Biochemist: Which surface does this minibinder cover on the biotin carboxyl carrier protein subunit of acetyl-CoA carboxylase from a Bacteroidota bacterium?

The target is: MEILKVDDVAYTTLLTKKFRERKKYEPNDPKKVTAFIPGTIVGVSIKKGSKVNANDKLIALEAMKMVNQVATPMDGVVKKVYVKVGDIVAKNQLLLELE

The 94-residue starting binder is: SPAEERERIIRLQAQQIKNQIEPVRNYVYNLLRDARAGGDPAEIRRRKRILTEILEDDKEQLFSLFERSKDPETRRKIEELMREAQRLIRMLQQ

The predicted pose of the binder on its target:
């Protein structure tokens, strides 16, 4: 087992055991943009067919009295937008998908 | 090549998590400021749980990417993100 040290803590042994004993977890698909925090959609700047560049700010999400911009990690074309202004969203809820 | 494409996807997934950690850092600082200003203890605890869960999930995703990446630069950047997430978790435990 490979050991990864984070802030002087032997991270890999404990985390790896927890991971195996819990629900399987996989990183998100970069084409599927999800909410990182529960909140309310307060702005949507794109629609199906919009061309976007990496790190463009696509959706404004209000949580804990702060508005954050949700960005795309990659260039692409918007395939579908699943939310509108006023929607309440949960953590990991799908907001939009790229082609 | 397939190996190059796999590394590119790993870098995109790591960037997506980096883009989430940056605003979460701001949430952590705001929460601690509110706690020092005498905010409602129950609300402070609730916000701490939410932010800790987000950061713990980020660490699990980053560790998975670290294990799969063969590129030393990508692995180093993933380590840096994991360290930042851990520092923020420790701040929330105060």
């Amino acid at each position: 087992m490979e050991i990864l040290k984070v802030d002087d803590v032997a991270y890999t042994t404990l985390l790896t055991k927890k991971f195996r004993e819990r629900k399987k977890y996989e990183p998100n698909d970069p084409k599927k943009v999800t909410a990182f925090i529960p909140g309310t959609i307060v702005g949507v700047s794109i629609k199906k067919g919009s061309k976007v560049n990496a790190n463009d700010k696509l959706i404004a999400l209000e949580a804990m009295k702060m508005v954050n911009q949700v960005a795309t990690p990659m260039d692409g074309v918007v395939k579908k937008v699943y939310v509108k202004v006023g929607d309440i969203v949960a953590k990991n809820q799908l907001l939009l998908e790229l082609e | 090549s397939p190996a190059e494409e796999r590394e590119r996807i790993i870098r995109l997934q790591a960037q997506q998590i980096k883009n989430q950690i940056e605003p979460v850092r701001n949430y952590v600082y705001n929460l601690l400021r509110d706690a020092r200003a005498g905010g409602d203890p129950a609300e402070i605890r609730r916000r701490k749980r939410i932010l800790t869960e987000i950061l713990e999930d980020d660490k699990e995703q980053l560790f998975s990417l670290f294990e799969r990446s063969k590129d030393p630069e990508t692995r180093r950047k993933i380590e840096e993100l994991m360290r930042e997430a851990q520092r923020l978790i420790r701040m929330l435990q105060q």

Structural biologist: Its three helices cover mostly strands and loops, where hydrophobic side chains lie among charged ones. Every structure and binding outcome here is a computed prediction, not a measurement.

Biochemist: Take the starting binder as the incumbent, the best so far. Its Arg47, in helix 2, rests against target Met64. Could leucine in its place weaken the interaction?

Structural biologist: Unlikely; predicted binding stays similar. Leucine still meets Met64, suggesting that this contact needs no charge.

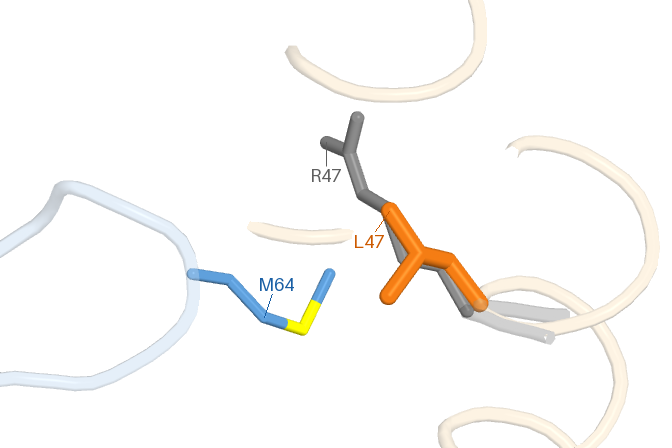
Leucine (orange) in place of Arg47 (gray), with target Met64 (blue). The close-ups each come from a single predicted structure, whose polar contacts are dashed; the discussion ignores those that don't recur across predictions.

Biochemist: Arg87, in helix 3, has no stable target contact. With glutamine in its place, does the binder attach better?

Structural biologist: No, about as before in the model. Glutamine finds no lasting partner either.

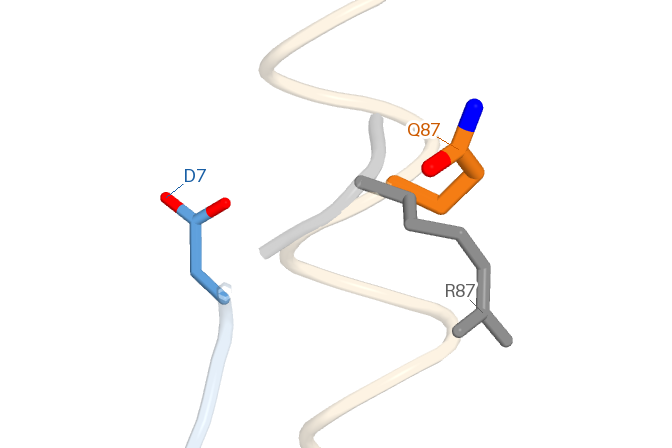
Glutamine in place of Arg87, with target Asp7.

Biochemist: Nearby Arg83 hydrogen-bonds to the backbone of target Lys5 and touches Val6. Will a variant with methionine in its place bind worse?

Structural biologist: No, it is predicted to bind about equally. Methionine reaches target Tyr11, perhaps offsetting the loss of arginine's contacts and some packing around target Leu4.

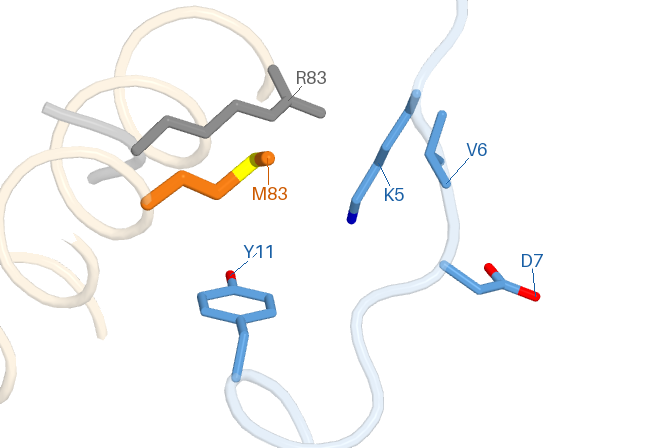
Methionine in place of Arg83, with target Lys5, Val6 and Tyr11.

Biochemist: Ile54, in helix 2, lies against target Ile37 and Lys91. Describe the effect of glycine in its place.

Structural biologist: Predicted affinity holds steady. Glycine only grazes Lys91, but a new hydrogen bond and salt bridge elsewhere on the helix may compensate.

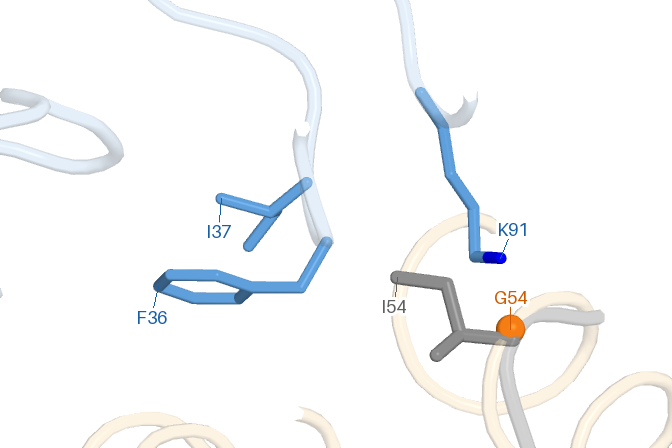
Glycine in place of Ile54, with target Ile37 and Lys91.

Biochemist: Asn19, in helix 1, hydrogen-bonds to target Asn55. How does leucine in its place affect recognition?

Structural biologist: Predicted recognition improves greatly, and this variant becomes the incumbent. Leucine gives up the hydrogen bond and settles against target Ala71 and Pro73. Covering that nonpolar patch probably pays more than a polar bond that competes with water.

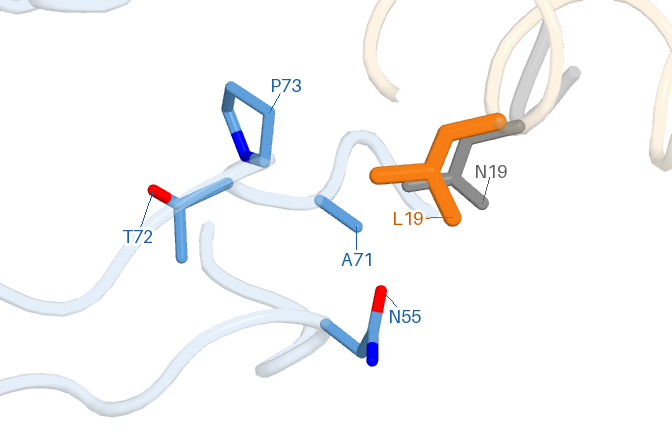
Leucine in place of Asn19, with target Asn55, Ala71 and Pro73.

Biochemist: In this incumbent, Ser64 of helix 2 has no consistent target partner. Could valine in its place weaken the interaction?

Structural biologist: Unlikely; it is predicted to strengthen it, so Val64 joins Leu19 in the incumbent. Valine contacts target Arg20 and Pro27, while binder Glu60 gains a salt bridge to Arg20. Valine's methyl groups plausibly suit the proline ring and arginine's hydrocarbon stem.

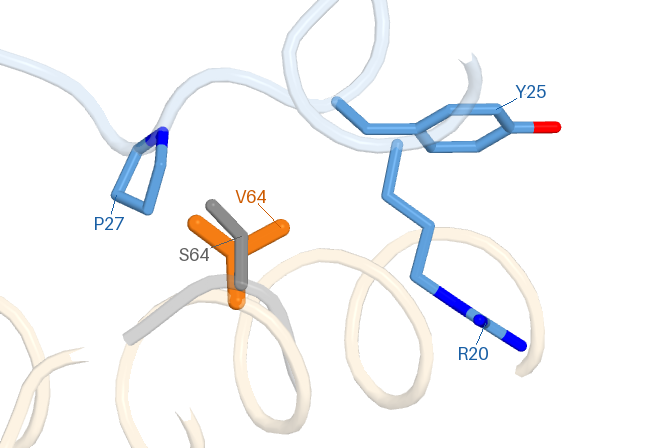
Valine in place of Ser64, with target Arg20 and Pro27.

Biochemist: Neighbouring Phe63 touches target Leu4, Tyr11, Thr12, Thr13 and Arg20. With glutamine in its place, does the binder attach better?

Structural biologist: No, modelled attachment is about as before. Glutamine holds none of those contacts, and some nearby interactions disappear too. The contacts don't explain this tolerance.

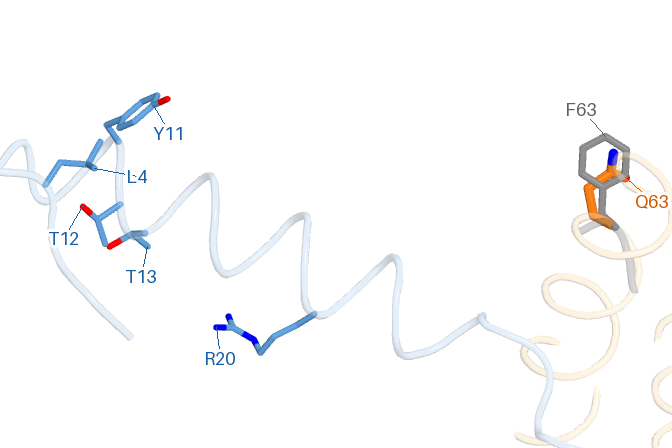
Glutamine in place of Phe63, with target Leu4, Tyr11 and Arg20.

Biochemist: Asp57, in helix 2, forms a salt bridge with target Lys91. Will a variant with glutamate in its place bind worse?

Structural biologist: No, about equally, by prediction. The bridge survives, so either length of acidic side chain seems to serve.

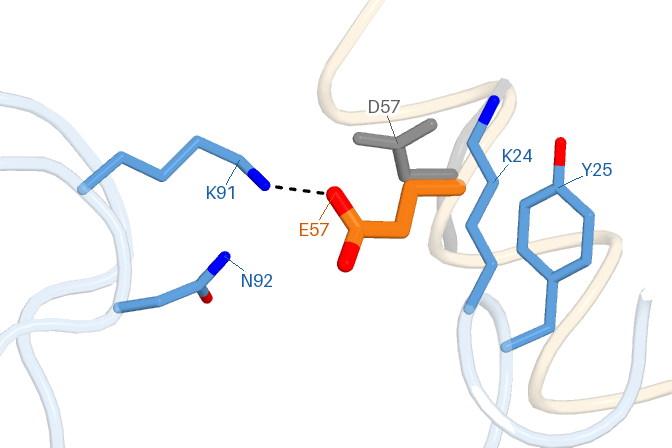
Glutamate in place of Asp57, with target Lys91.

Biochemist: Val24 in helix 1 touches target Phe36, and Glu67 in helix 2 touches target Thr13. Describe the effect of proline in place of Val24 together with aspartate in place of Glu67.

Structural biologist: Predicted affinity falls. Proline still meets Phe36, but the shorter aspartate loses Thr13, and binder Tyr27 loses its hydrogen bond to the backbone of target Met66. Proline, lacking an amide hydrogen, may distort helix 1, though neither change can be blamed alone.

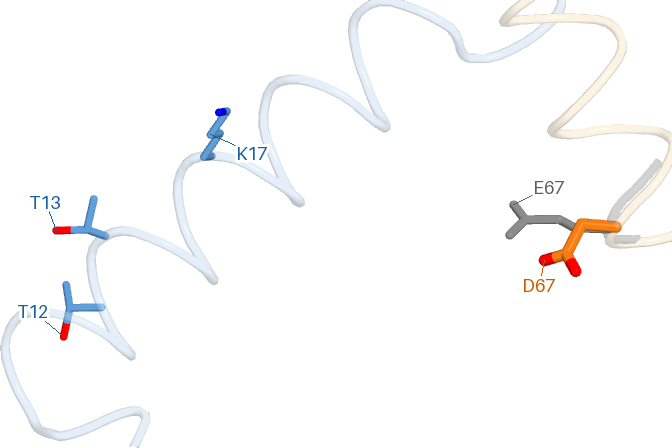
Aspartate in place of Glu67, with target Thr12, Thr13 and Lys17.

Biochemist: Gln16, in helix 1, hydrogen-bonds to the backbone of target Lys32 and leans on Pro73. How does tyrosine in its place affect recognition?

Structural biologist: Predicted recognition suffers. Tyrosine keeps Pro73, reaches target Asn28 and hydrogen-bonds to target Thr34, but loses the Lys32 bond. The slimmer glutamine may fit this backbone in a way that added contacts cannot replace.

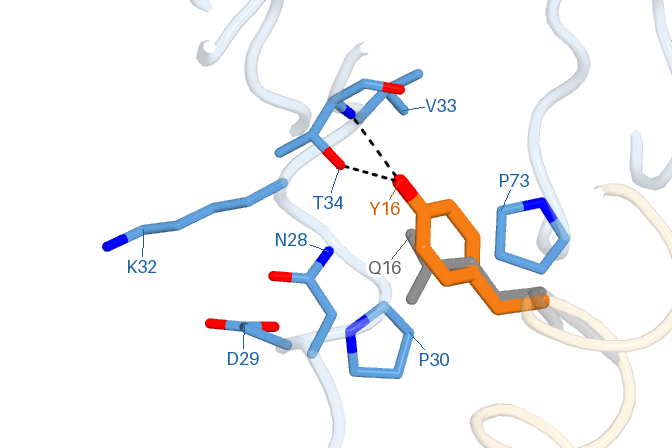
Tyrosine in place of Gln16, with target Asn28, Lys32, Thr34 and Pro73.

Biochemist: Ile50, in helix 2, sits against target Met64. Could glutamate in its place weaken the interaction?

Structural biologist: Unlikely; it is expected to stay similar. Glutamate still touches Met64, perhaps through its methylene groups, leaving the charge in water.

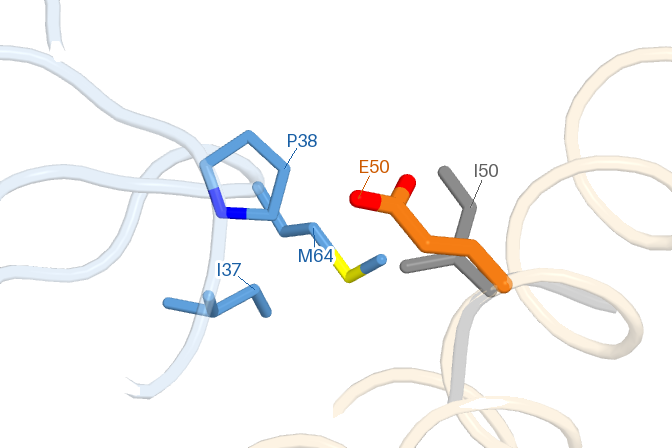
Glutamate in place of Ile50, with target Ile37 and Met64.

Biochemist: Further along, Glu60 pairs with target Arg20 and touches Tyr25. With glycine in its place, does the binder attach better?

Structural biologist: No, computed attachment is much the same. The salt bridge goes and glycine only brushes Tyr25, suggesting that the bridge contributes little overall.

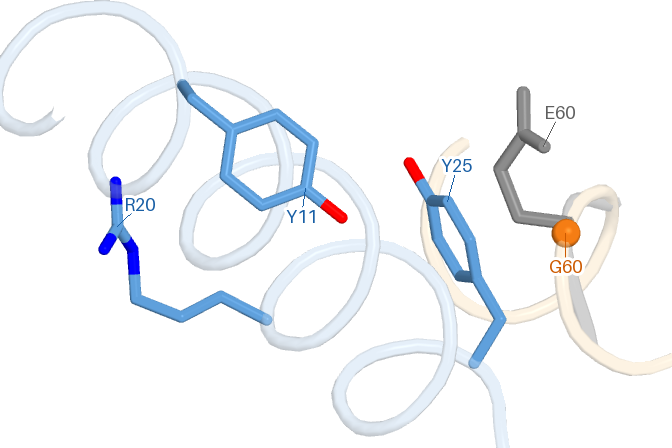
Glycine in place of Glu60, with target Arg20 and Tyr25.

Biochemist: Leu19 covers target Ala71 and Pro73, while Phe66 in helix 2 meets target Glu2 and Leu4. Will a variant with methionine in place of Leu19 and leucine in place of Phe66 bind worse?

Structural biologist: No, about equally in the model. Methionine covers the same patch plus target Thr72, while Leu66 has no stable contact. Position 19 seems to accept another nonpolar chain, although the changes could be cancelling out.

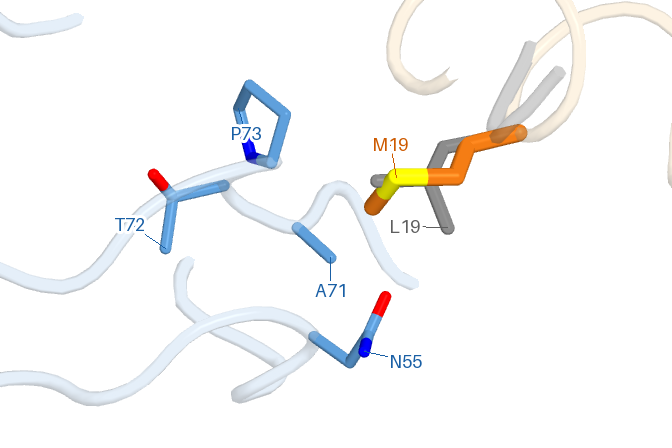
Methionine in place of Leu19, with target Ala71, Thr72 and Pro73.

Biochemist: Gln15, in helix 1, hydrogen-bonds to target Asn55 and touches Pro73. Describe the effect of asparagine in its place.

Structural biologist: Predicted affinity holds steady, so the incumbent keeps glutamine. The shorter amide retains the Asn55 bond and trades packing against Pro73 for a hydrogen bond to its backbone, apparently an even exchange.

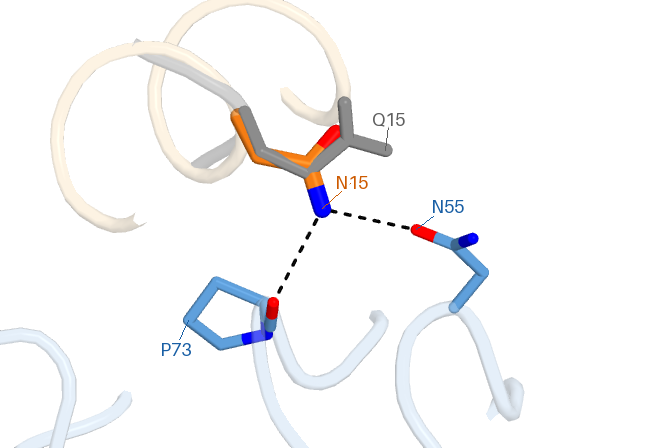
Asparagine in place of Gln15, with target Asn55 and Pro73.

Biochemist: How is recognition affected by tyrosine in place of Phe66, whose ring lies against target Glu2 and Leu4?

Structural biologist: Modelled recognition looks essentially the same. The ring stays on Leu4 and tyrosine hydrogen-bonds to Glu2, perhaps gaining little over the bonds both could make with water.

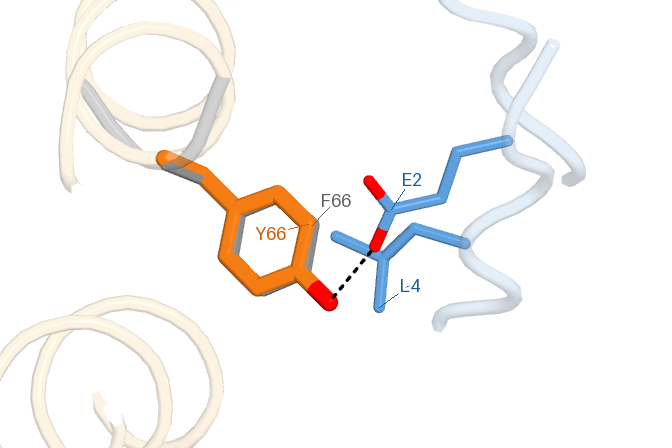
Tyrosine in place of Phe66, with target Glu2 and Leu4.

Biochemist: Tyr27, in helix 1, contacts target Phe36, Ile37, Ala63, Met64, Met66 and Asn68, hydrogen-bonding to Asn68 and the backbones of Ala63 and Met66. Gln15 still meets target Asn55 and Pro73. Could leucine in place of Tyr27, with asparagine in place of Gln15, weaken the interaction?

Structural biologist: Unlikely; the pair is predicted to strengthen it, and this variant becomes the incumbent. Leucine touches Met64, Met66 and Asn68 without tyrosine's hydrogen bonds, while Asn15 again bonds to Asn55 and the Pro73 backbone. Since asparagine alone makes little difference, leucine probably drives the gain, though they may cooperate. It may suit the methionines without the cost of burying a hydroxyl.

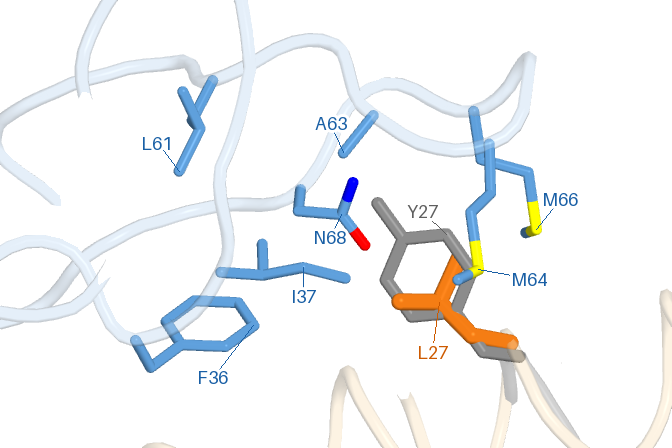
Leucine in place of Tyr27, with target Phe36, Met64, Met66 and Asn68.

Biochemist: Which design is best overall?

Structural biologist: The one carrying Asn15, Leu19, Leu27 and Val64. It is predicted to bind far better than the start, with a confidently modelled interface.

Its sequence is: SPAEERERIIRLQANQIKLQIEPVRNLVYNLLRDARAGGDPAEIRRRKRILTEILEDDKEQLFVLFERSKDPETRRKIEELMREAQRLIRMLQQ

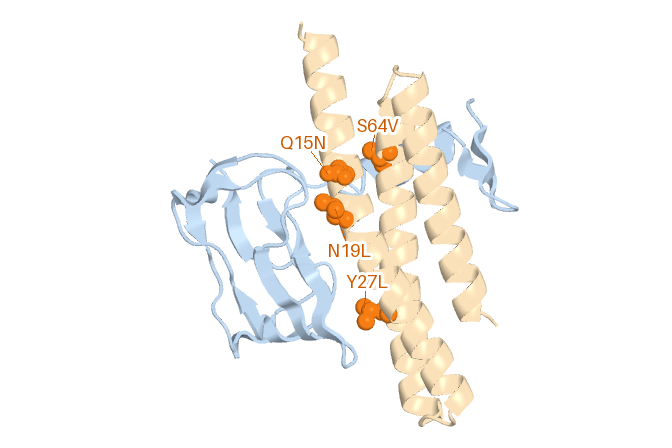
The final complex, with the target pale blue, the binder pale orange and the changed side chains as orange spheres.

Biochemist: So what does this target want from a binder?

Structural biologist: The predictions favor aliphatic side chains on its nonpolar patches: above all leucine at binder position 19 against target Ala71 and Pro73, then valine at 64 against target Arg20 and Pro27, and probably leucine at 27 against target Met64 and Met66. They also favor keeping glutamine at 16, bonded to the target backbone, while either amide serves at 15.

Binder positions 47, 50, 54, 57, 60, 63, 66, 83 and 87 tolerate the changes tried, without clear gain. The predictions argue against tyrosine at 16, and against combining proline at 24 with aspartate at 67. Overall, they favor a side chain that suits its patch over one that merely makes more contacts.